The target is SH3 and cysteine-rich domain-containing protein 3-like, from Gnathostomata.

Target sequence: GPQCSSPPPLFRQGKIGEKIGYFPPNFIIRVRAGERVHKVTRSFVGNREIGQITLKKDQIVVQKGEEVNGYVKVYTGRKVGLFPVGFLQEI

Starting nanobody, numbered sequentially along the chain: QVQLQESGGGLVQAGGSLRLSCAASGRTDSIQVTAWFRQTPGKEREFVAAILKRGDVTLYADSVKGRLTISRGNAKNTVSLQMNVLKPDDTAVYYCAASSRLRLKRPDYWGQGTQVTVSS

Predicted structure:
């Protein structure tokens, strides 16, 4: 995400179109050592009131922590939220 | 199959820059992910960066903190790693890797590696 409401990978580098380094970062994802990366296999509309995140099929996310009750915290490069583990495939 | 050849490694002083390139040949249209890994002696290979075919999504190890940029090169079937503000800790053999499936773990193909040495 842009600025203060996101976890801070403070650099927003990546390639969007033919420009480099200085674009909105929605295609740039930071991964800490040991974290698993997944593709979303089924779209899901999350209930924001309970911390769930809405994602579409084929989005790429990073798993933050372990599954609890069928949900796992995921990071999209901009947002964090809970997502059904059954709709994720590790890549 | 797919063959990968890295280039651009070398010796550079701390704070300097290098640009690594990975040229793919063979059945390159099947590649879904191209990635860079690095390895220092006595340690396991460490993920550095990846670029996915779909949507040009890029992923970076948090340890490189925006100093490294993966992108597609101008030459056909190339992927570049621009490395800025290099530190001695970035010294490693850098490997290009690729997979024909959307997969970061256990890539299907590896290059032979290119040495990057960052001196103080």
């Amino acid at each position: 995400g842009p600025q203060c409401s996101s976890p801070p990978p403070l650099f927003r580098q990546g390639k969007i179109g033919e420009k480099i380094g200085y674009f909105p970062p929605n295609f740039i994802i930071r991964v800490r050592a040991g974290e698993r990366v997944h593709k979303v296999t089924r779209s899901f509309v999350g209930n924001r009131e309970i911390g769930q995140i809405t994602l579409k099929k084929d989005q790429i996310v990073v798993q933050k922590g372990e599954e609890v009750n069928g949900y796992v915290k995921v990071y999209t490069g901009r947002k964090v939220g809970l997502f059904p583990v059954g709709f994720l495939q590790e890549i | 199959q797919v063959q990968l050849q890295e280039s651009g490694g070398g010796l550079v002083q701390a704070g300097g820059s290098l640009r690594l390139s990975c040229a793919a040949s063979g059945r390159t249209d099947s590649i879904q992910v191209t990635a860079w890994f690095r390895q220092t002696p006595g340690k396991e290979r460490e993920f550095v960066a990846a670029i996915l075919k779909r949507g040009d999504v890029t992923l970076y190890a948090d340890s490189v903190k925006g100093r490294l940029t993966i992108s597609r090169g101008n030459a056909k079937n190339t992927v570049s790693l621009q490395m800025n503000v290099l530190k001695p800790d970035d010294t490693a053999v850098y490997y290009c890797a690729a997979s024909s499936r959307l997969r970061l773990k256990r890539p299907d193909y590896w290059g032979q590696g290119t040495q990057v040495t960052v001196s103080s």

All structures and outcomes reported here are computational predictions, not measurements.

## Variant 1: R103L

Relative to the starting design, R103L in CDR3 is predicted to bind about the same. Arginine and leucine both only graze target I91. The pose shifts and binder K105 gains a backbone hydrogen bond to that residue, without evident benefit. The starting sequence remains the working design.

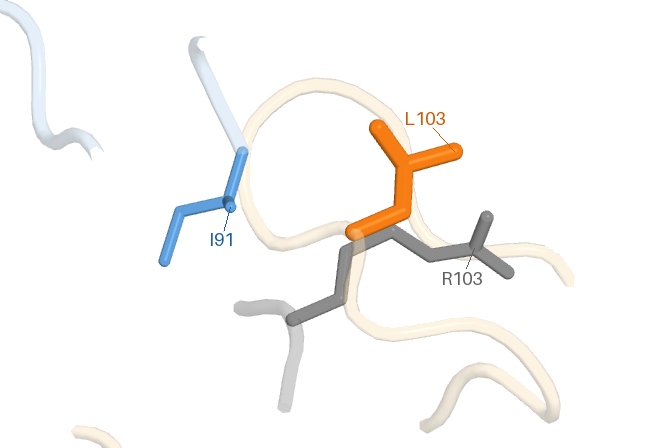
R103L beside target I91, with the old side chain in gray, the new one in orange and the target in blue. Here and below, any dashes link polar atoms that lie close in one sampled model; the discussion ignores those that don't recur across predictions.

## Variant 2: V57D and L104F

Combining V57D in CDR2 with L104F in CDR3 is predicted to leave the nanobody far less able to bind. Binder V57 originally rests against target I60, and L104 against target V37 and I91, but the variant cannot be placed reliably. Burying a charge beside isoleucine is a plausible cost, although the larger ring may contribute. Neither substitution is kept.

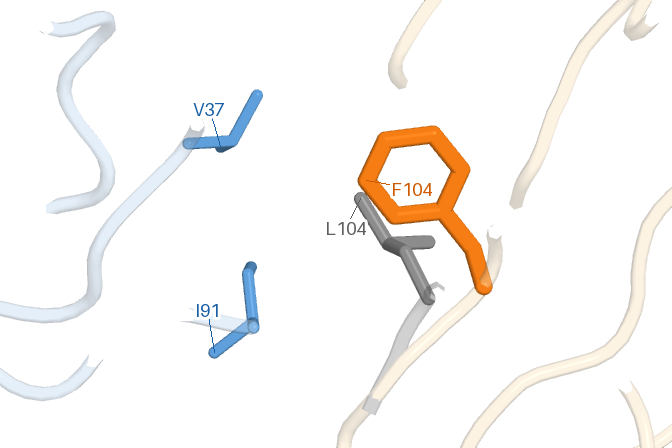
L104F with target V37 and I91.

## Variant 3: L59F and L104W

In the modelled complex, L59F in CDR2 with L104W in CDR3 is a strongly affinity-reducing change. The two leucines cover target I29, V31, V37 and I91 between them, and no dependable pose remains after their replacement. This aliphatic surface may accommodate bulky rings poorly. Both leucines stay.

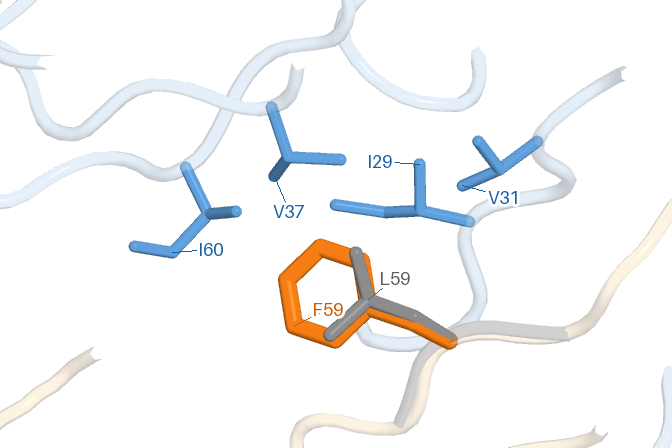
L59F overlaid on the earlier pose, with target I29, V31, V37 and I60.

## Variant 4: G55N and V57G

When G55N and V57G are introduced into CDR2, predicted binding is greatly weakened. Binder G55 only brushes target F27, whereas V57 supplies a hydrophobic contact with target I60. Losing that side chain is a likely cause, but the variant has no reliable pose to inspect and is discarded.

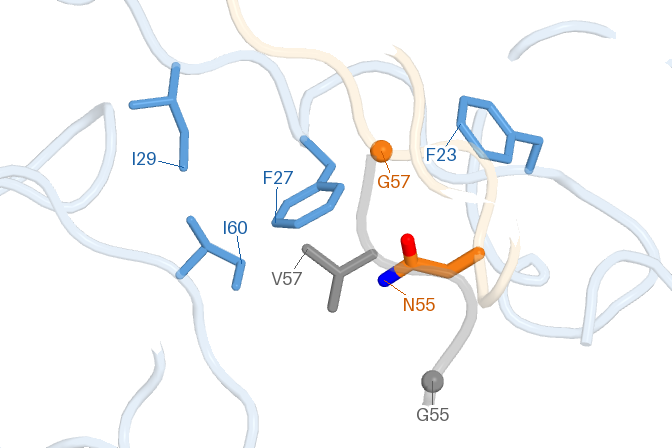
V57G and G55N with target F23, F27, I29 and I60.

## Variant 5: L52G and L59S

Relative to the working design, the variant with L52G and L59S in CDR2 is expected to bind far worse. It removes one leucine from target I60 and another from target I29, V31 and V37, and the binding geometry becomes uncertain. Glycine and serine presumably cannot cover these nonpolar residues. The working design is unchanged.

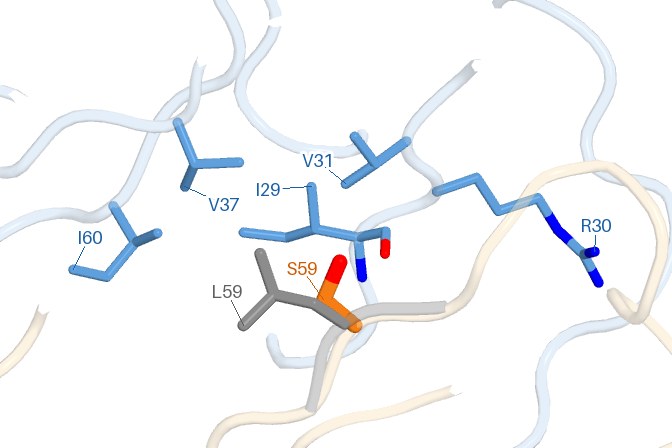
L59S overlaid on the earlier pose, with target I29, R30, V31, V37 and I60.

## Variant 6: D56G

The CDR2 substitution D56G is expected to leave the nanobody better able to bind. Aspartate scarcely reaches target F27, whereas glycine forms a backbone hydrogen bond with it. Binder V57 also settles against target F27, while R54 loses its packing on target D58. Removing the aspartate may let the loop pair more closely with the target strand. D56G enters the working design.

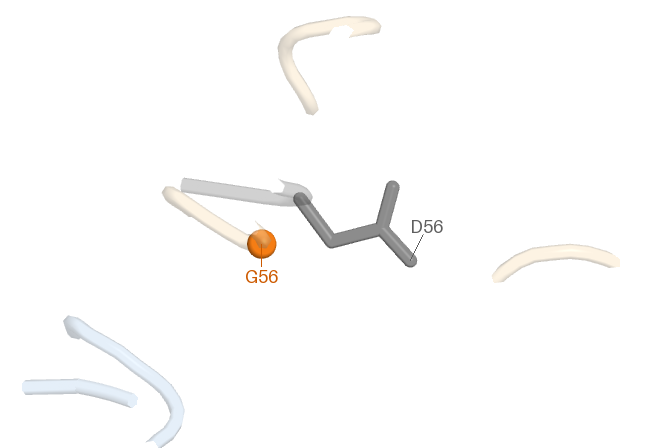
D56G, with the earlier binder overlaid on the new pose and no target residue near enough to draw.

## Variant 7: V57I and L102G

V57I in CDR2 with L102G in CDR3 is computed to be an affinity-reducing change. Isoleucine adds target I29 to the contacts made by valine, but glycine gives up the leucine's packing against target K39 and I91. The CDR3 loss may outweigh any CDR2 gain, and the pair is dropped.

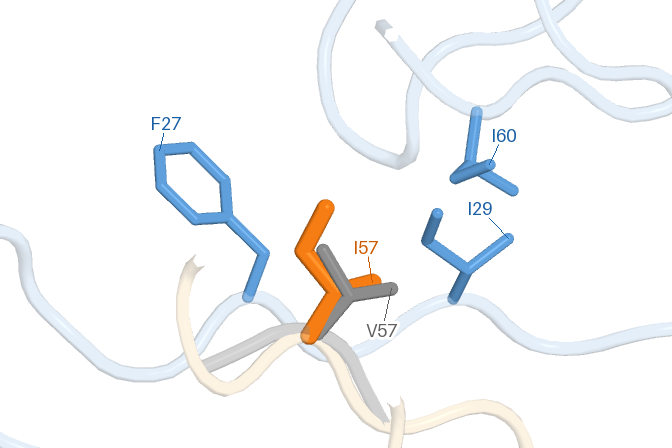
V57I with target F27, I29 and I60.

## Variant 8: G56M

When G56M is introduced into CDR2, predicted binding is essentially unchanged. Methionine preserves the backbone hydrogen bond to target F27, suggesting that the earlier gain reflects removal of aspartate more than a need for glycine's flexibility. G56 stays.

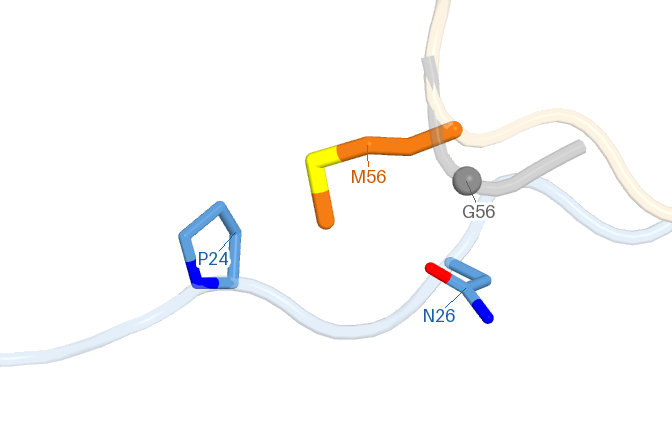
G56M with target P24 and N26.

## Variant 9: V57M and L104Y

Relative to the working design, V57M in CDR2 with L104Y in CDR3 is predicted to bind worse. Methionine additionally reaches target N26 and I29, and tyrosine retains target V37 and I91. The pose shifts, however: binder K105 gains a hydrogen bond to the backbone of target E35, while L59 loses target V31. The larger side chains may displace existing packing, and neither is kept.

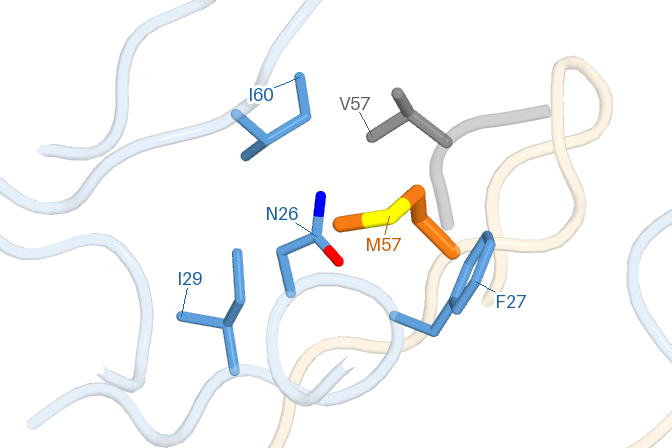
V57M with target N26, F27, I29 and I60.

## Variant 10: T58V and R103M

T58V in CDR2 with R103M in CDR3 is predicted to leave the nanobody better able to bind. Valine lacks threonine's side-chain hydrogen bond to target F27 but keeps the backbone pairing with target F27 and I29, consistent with its preference for strands. Binder M103 remains peripheral, and K105 gains a backbone hydrogen bond to target I91. That bond also appears in variant 1 without benefit, so the contacts do not clearly explain the gain. Both substitutions are carried forward.

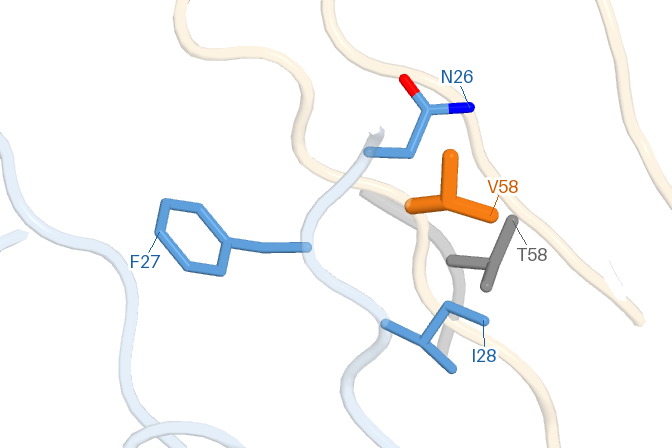
T58V with target N26, F27 and I28.

## Variant 11: K53W and G55Q

In the modelled complex, the CDR2 pair K53W and G55Q is an affinity-enhancing change. Where glycine only skims target F27, glutamine lies against target I60, and the shifted pose brings binder V57 onto target I29. Position 53 makes no consistent contact before or after. Fuller coverage of the hydrophobic patch may explain the gain, although neither substitution is tested alone. Both join the working design.

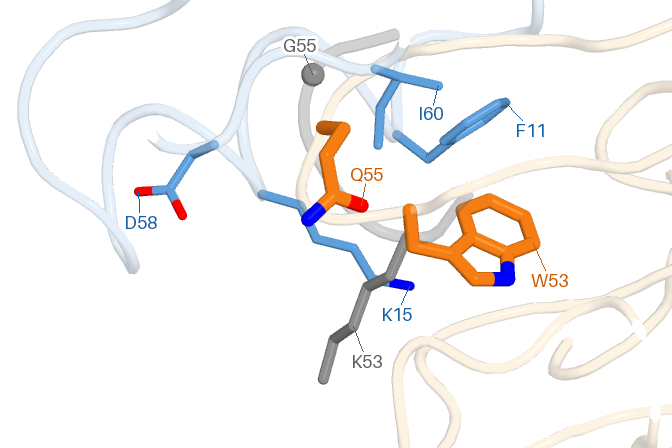
G55Q and K53W with target F11, K15, D58 and I60, the earlier binder overlaid on the new pose.

## Variant 12: G56R

When G56R is introduced into CDR2, predicted binding stays about the same. Arginine keeps the bond to target F27, lies against target F23, P24 and N26, and hydrogen-bonds to the last two. In the shifted pose, binder W53 meets target G14, K15 and I16, but L104 leaves target V37. The added contacts bring no apparent net advantage, and G56 is retained.

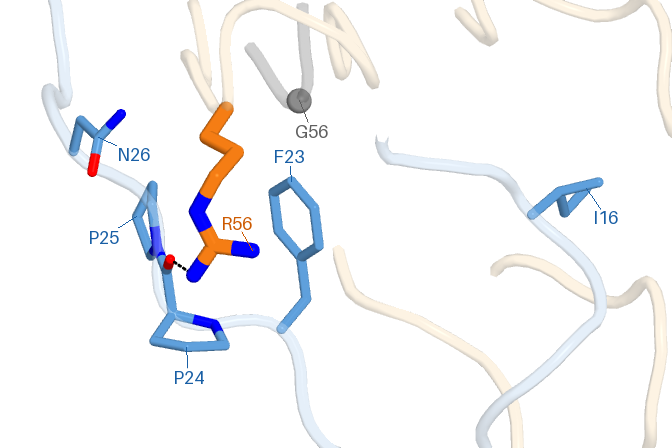
G56R with target I16, F23, P24, P25 and N26.

## Variant 13: L52V and L104F

Relative to the working design, L52V in CDR2 with L104F in CDR3 is computed to bind far worse. The shorter valine nearly loses target I60, while phenylalanine still contacts target V37 and I91. As the pose moves, binder F47 loses its contact with target V31 and K105 its backbone bond to target I91. New contacts from M103 to target I91 and K105 to target E35 apparently do not compensate. Position 52 may need leucine's reach, though the ring could also disturb the fit. Neither is adopted.

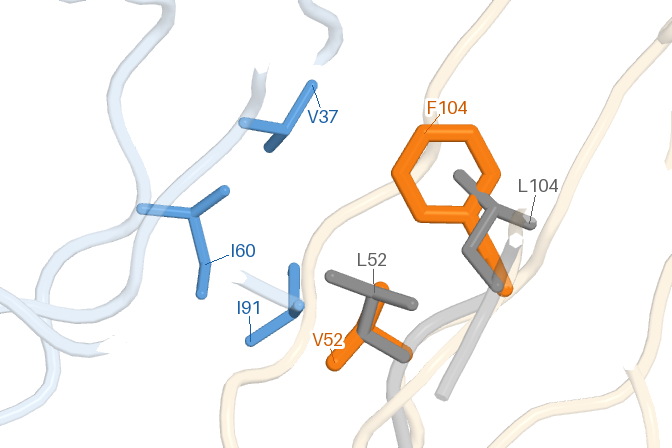
L104F and L52V with target V37, I60 and I91, the earlier binder overlaid on the new pose.

## Variant 14: L52Y and G56F

The CDR2 pair L52Y and G56F is expected to leave the nanobody much less able to bind. Tyrosine keeps target I60 and reaches I91, while phenylalanine adds target F23, P24 and N26. The pose shifts, separating binder F47, L102 and L104 from target V31, I91 and V37, respectively. The rings seem to gain their contacts at the expense of established packing, and both are dropped.

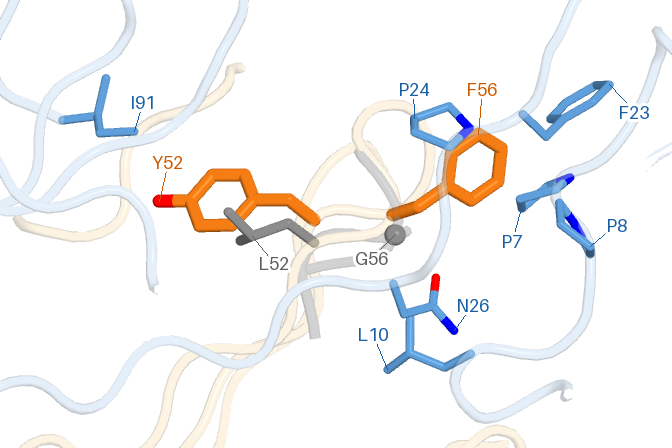
G56F and L52Y with target residues including F23, P24, N26 and I91.

## Variant 15: R54G and K105L

R54G in CDR2 with K105L in CDR3 is computed to reduce affinity. By this stage binder R54 has no persistent target contact, and glycine makes none either. In a shifted pose, L105 keeps the backbone bond to target I91 but loses lysine's packing and salt bridge with target E90. The missing charge pair is the likelier cause. The working design stands.

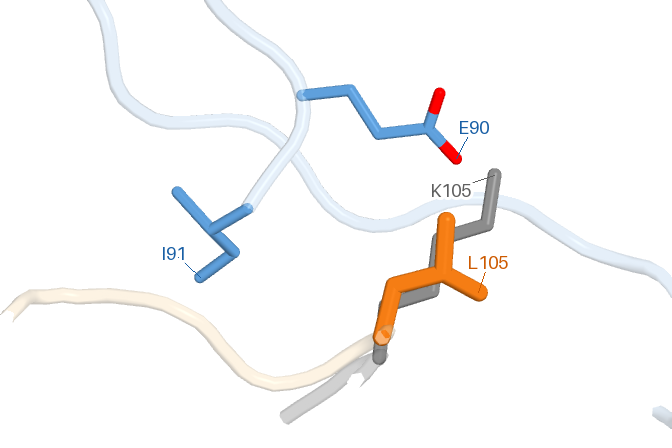
K105L with target E90 and I91.

## Variant 16: L59G

When L59G is introduced into CDR2, predicted binding is greatly weakened. Glycine has no side chain to cover target I29, V31 and V37, and no reliable pose is found. This single substitution isolates the importance of L59, which is retained, although added backbone flexibility may compound the lost packing.

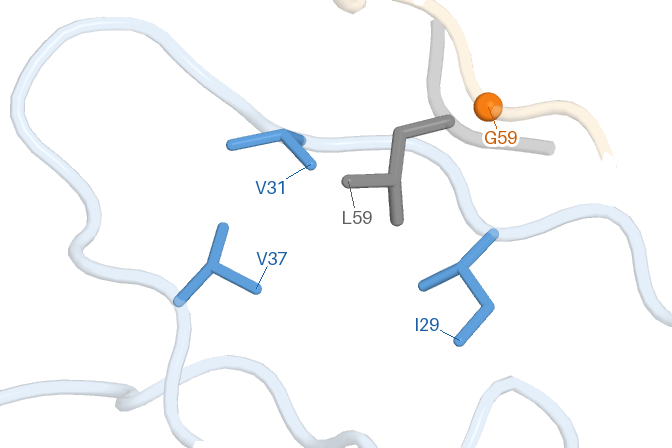
L59G overlaid on the earlier pose, with target I29, V31 and V37.

## Variant 17: I51A and V57H

Relative to the working design, the variant with I51A and V57H in CDR2 is expected to bind worse. Histidine keeps target I29 and I60 and adds F27, but binder L59 loses target I29, perhaps through crowding. Neither residue at position 51 contacts the target consistently, so any effect there is presumably indirect. The pair is not kept.

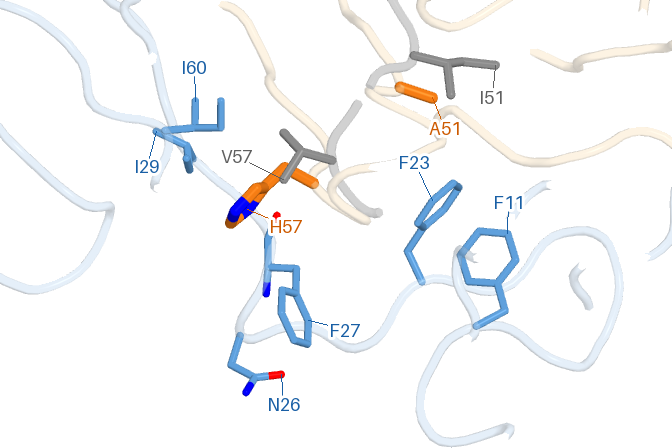
V57H and I51A with target residues including F27, I29 and I60.

## Variant 18: Q55V and L59F

Q55V with L59F, both in CDR2, is predicted to leave the nanobody far less able to bind. Binder Q55 otherwise contacts target I60, and L59 target I29, V31 and V37, but the variant has no trustworthy pose. The parallel with variant 3 suggests that phenylalanine fits poorly at position 59, though neither variant isolates it. Both substitutions are discarded.

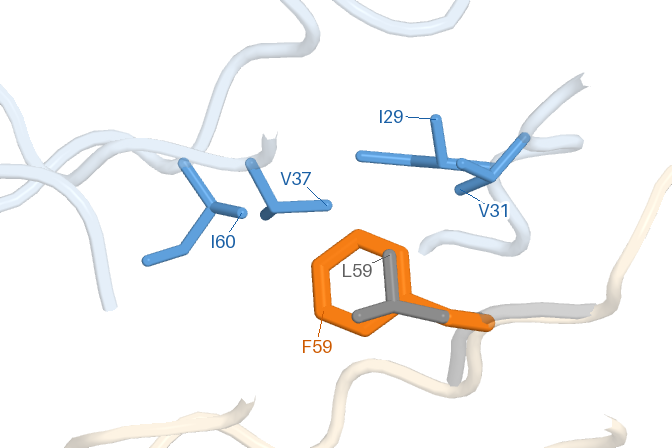
L59F overlaid on the earlier pose, with target I29, V31, V37 and I60.

## Variant 19: L59H and L102Q

In the modelled complex, L59H in CDR2 with L102Q in CDR3 is a strongly affinity-reducing change. More polar side chains replace the leucine on target I29, V31 and V37 and the leucine on target K39 and I91, and the pose becomes uncertain. These largely nonpolar sites probably offer little compensation for burying polar groups. Neither substitution is kept.

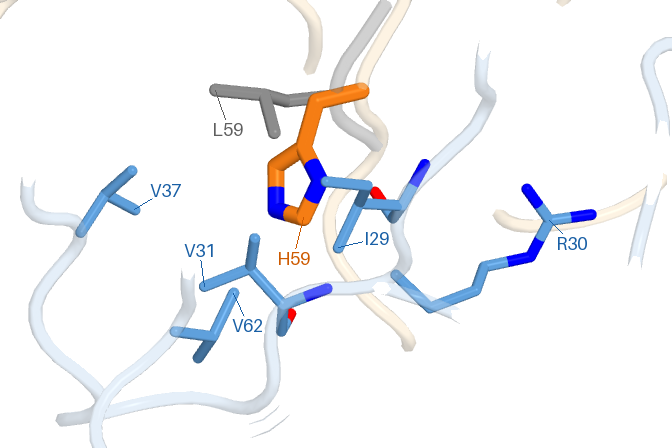
L59H overlaid on the earlier pose, with target I29, R30, V31, V37 and V62.

## Final design and target preferences

The best design carries K53W, G55Q, D56G, T58V and R103M, and is predicted to bind far better than the starting nanobody, with a confidently modelled interface.

Final sequence: QVQLQESGGGLVQAGGSLRLSCAASGRTDSIQVTAWFRQTPGKEREFVAAILWRQGVVLYADSVKGRLTISRGNAKNTVSLQMNVLKPDDTAVYYCAASSRLMLKRPDYWGQGTQVTVSS

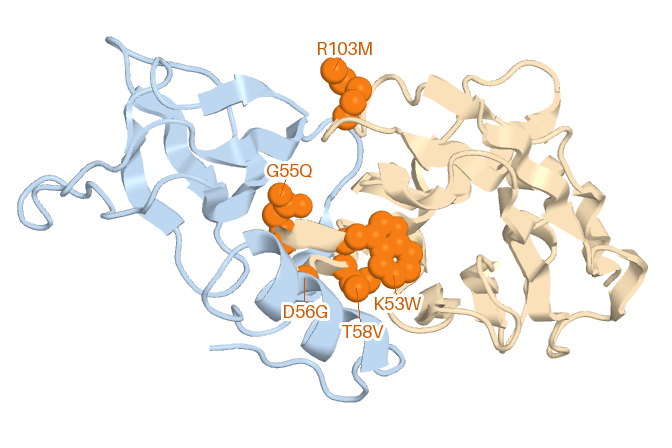
The final complex, with the target in pale blue, the binder in pale orange and the substituted side chains as orange spheres.

The predictions favor a binder that pairs its backbone with target F27, I29 and V31, here through positions 56, 58, 60 and 62. Position 56 accepts glycine, methionine or arginine, with aspartate less favorable, and position 58 needs no hydroxyl. Framework residues F47, Y60 and D62 add packing against target V31, I28 and R32, respectively.

Beside this strand, medium-sized aliphatic side chains are favored. The clearest case is binder L59 on target I29, V31 and V37. Paired substitutions also support L52 and V57 around target I60, joined there by Q55, and L102 and L104 around target I91. A positive charge at position 105 appears to suit target E90.

The predictions argue against truncating these aliphatic residues, making them polar or replacing them with aromatic rings. Larger side chains often reach more of the target, but bring no predicted gain here when existing packing is lost in exchange.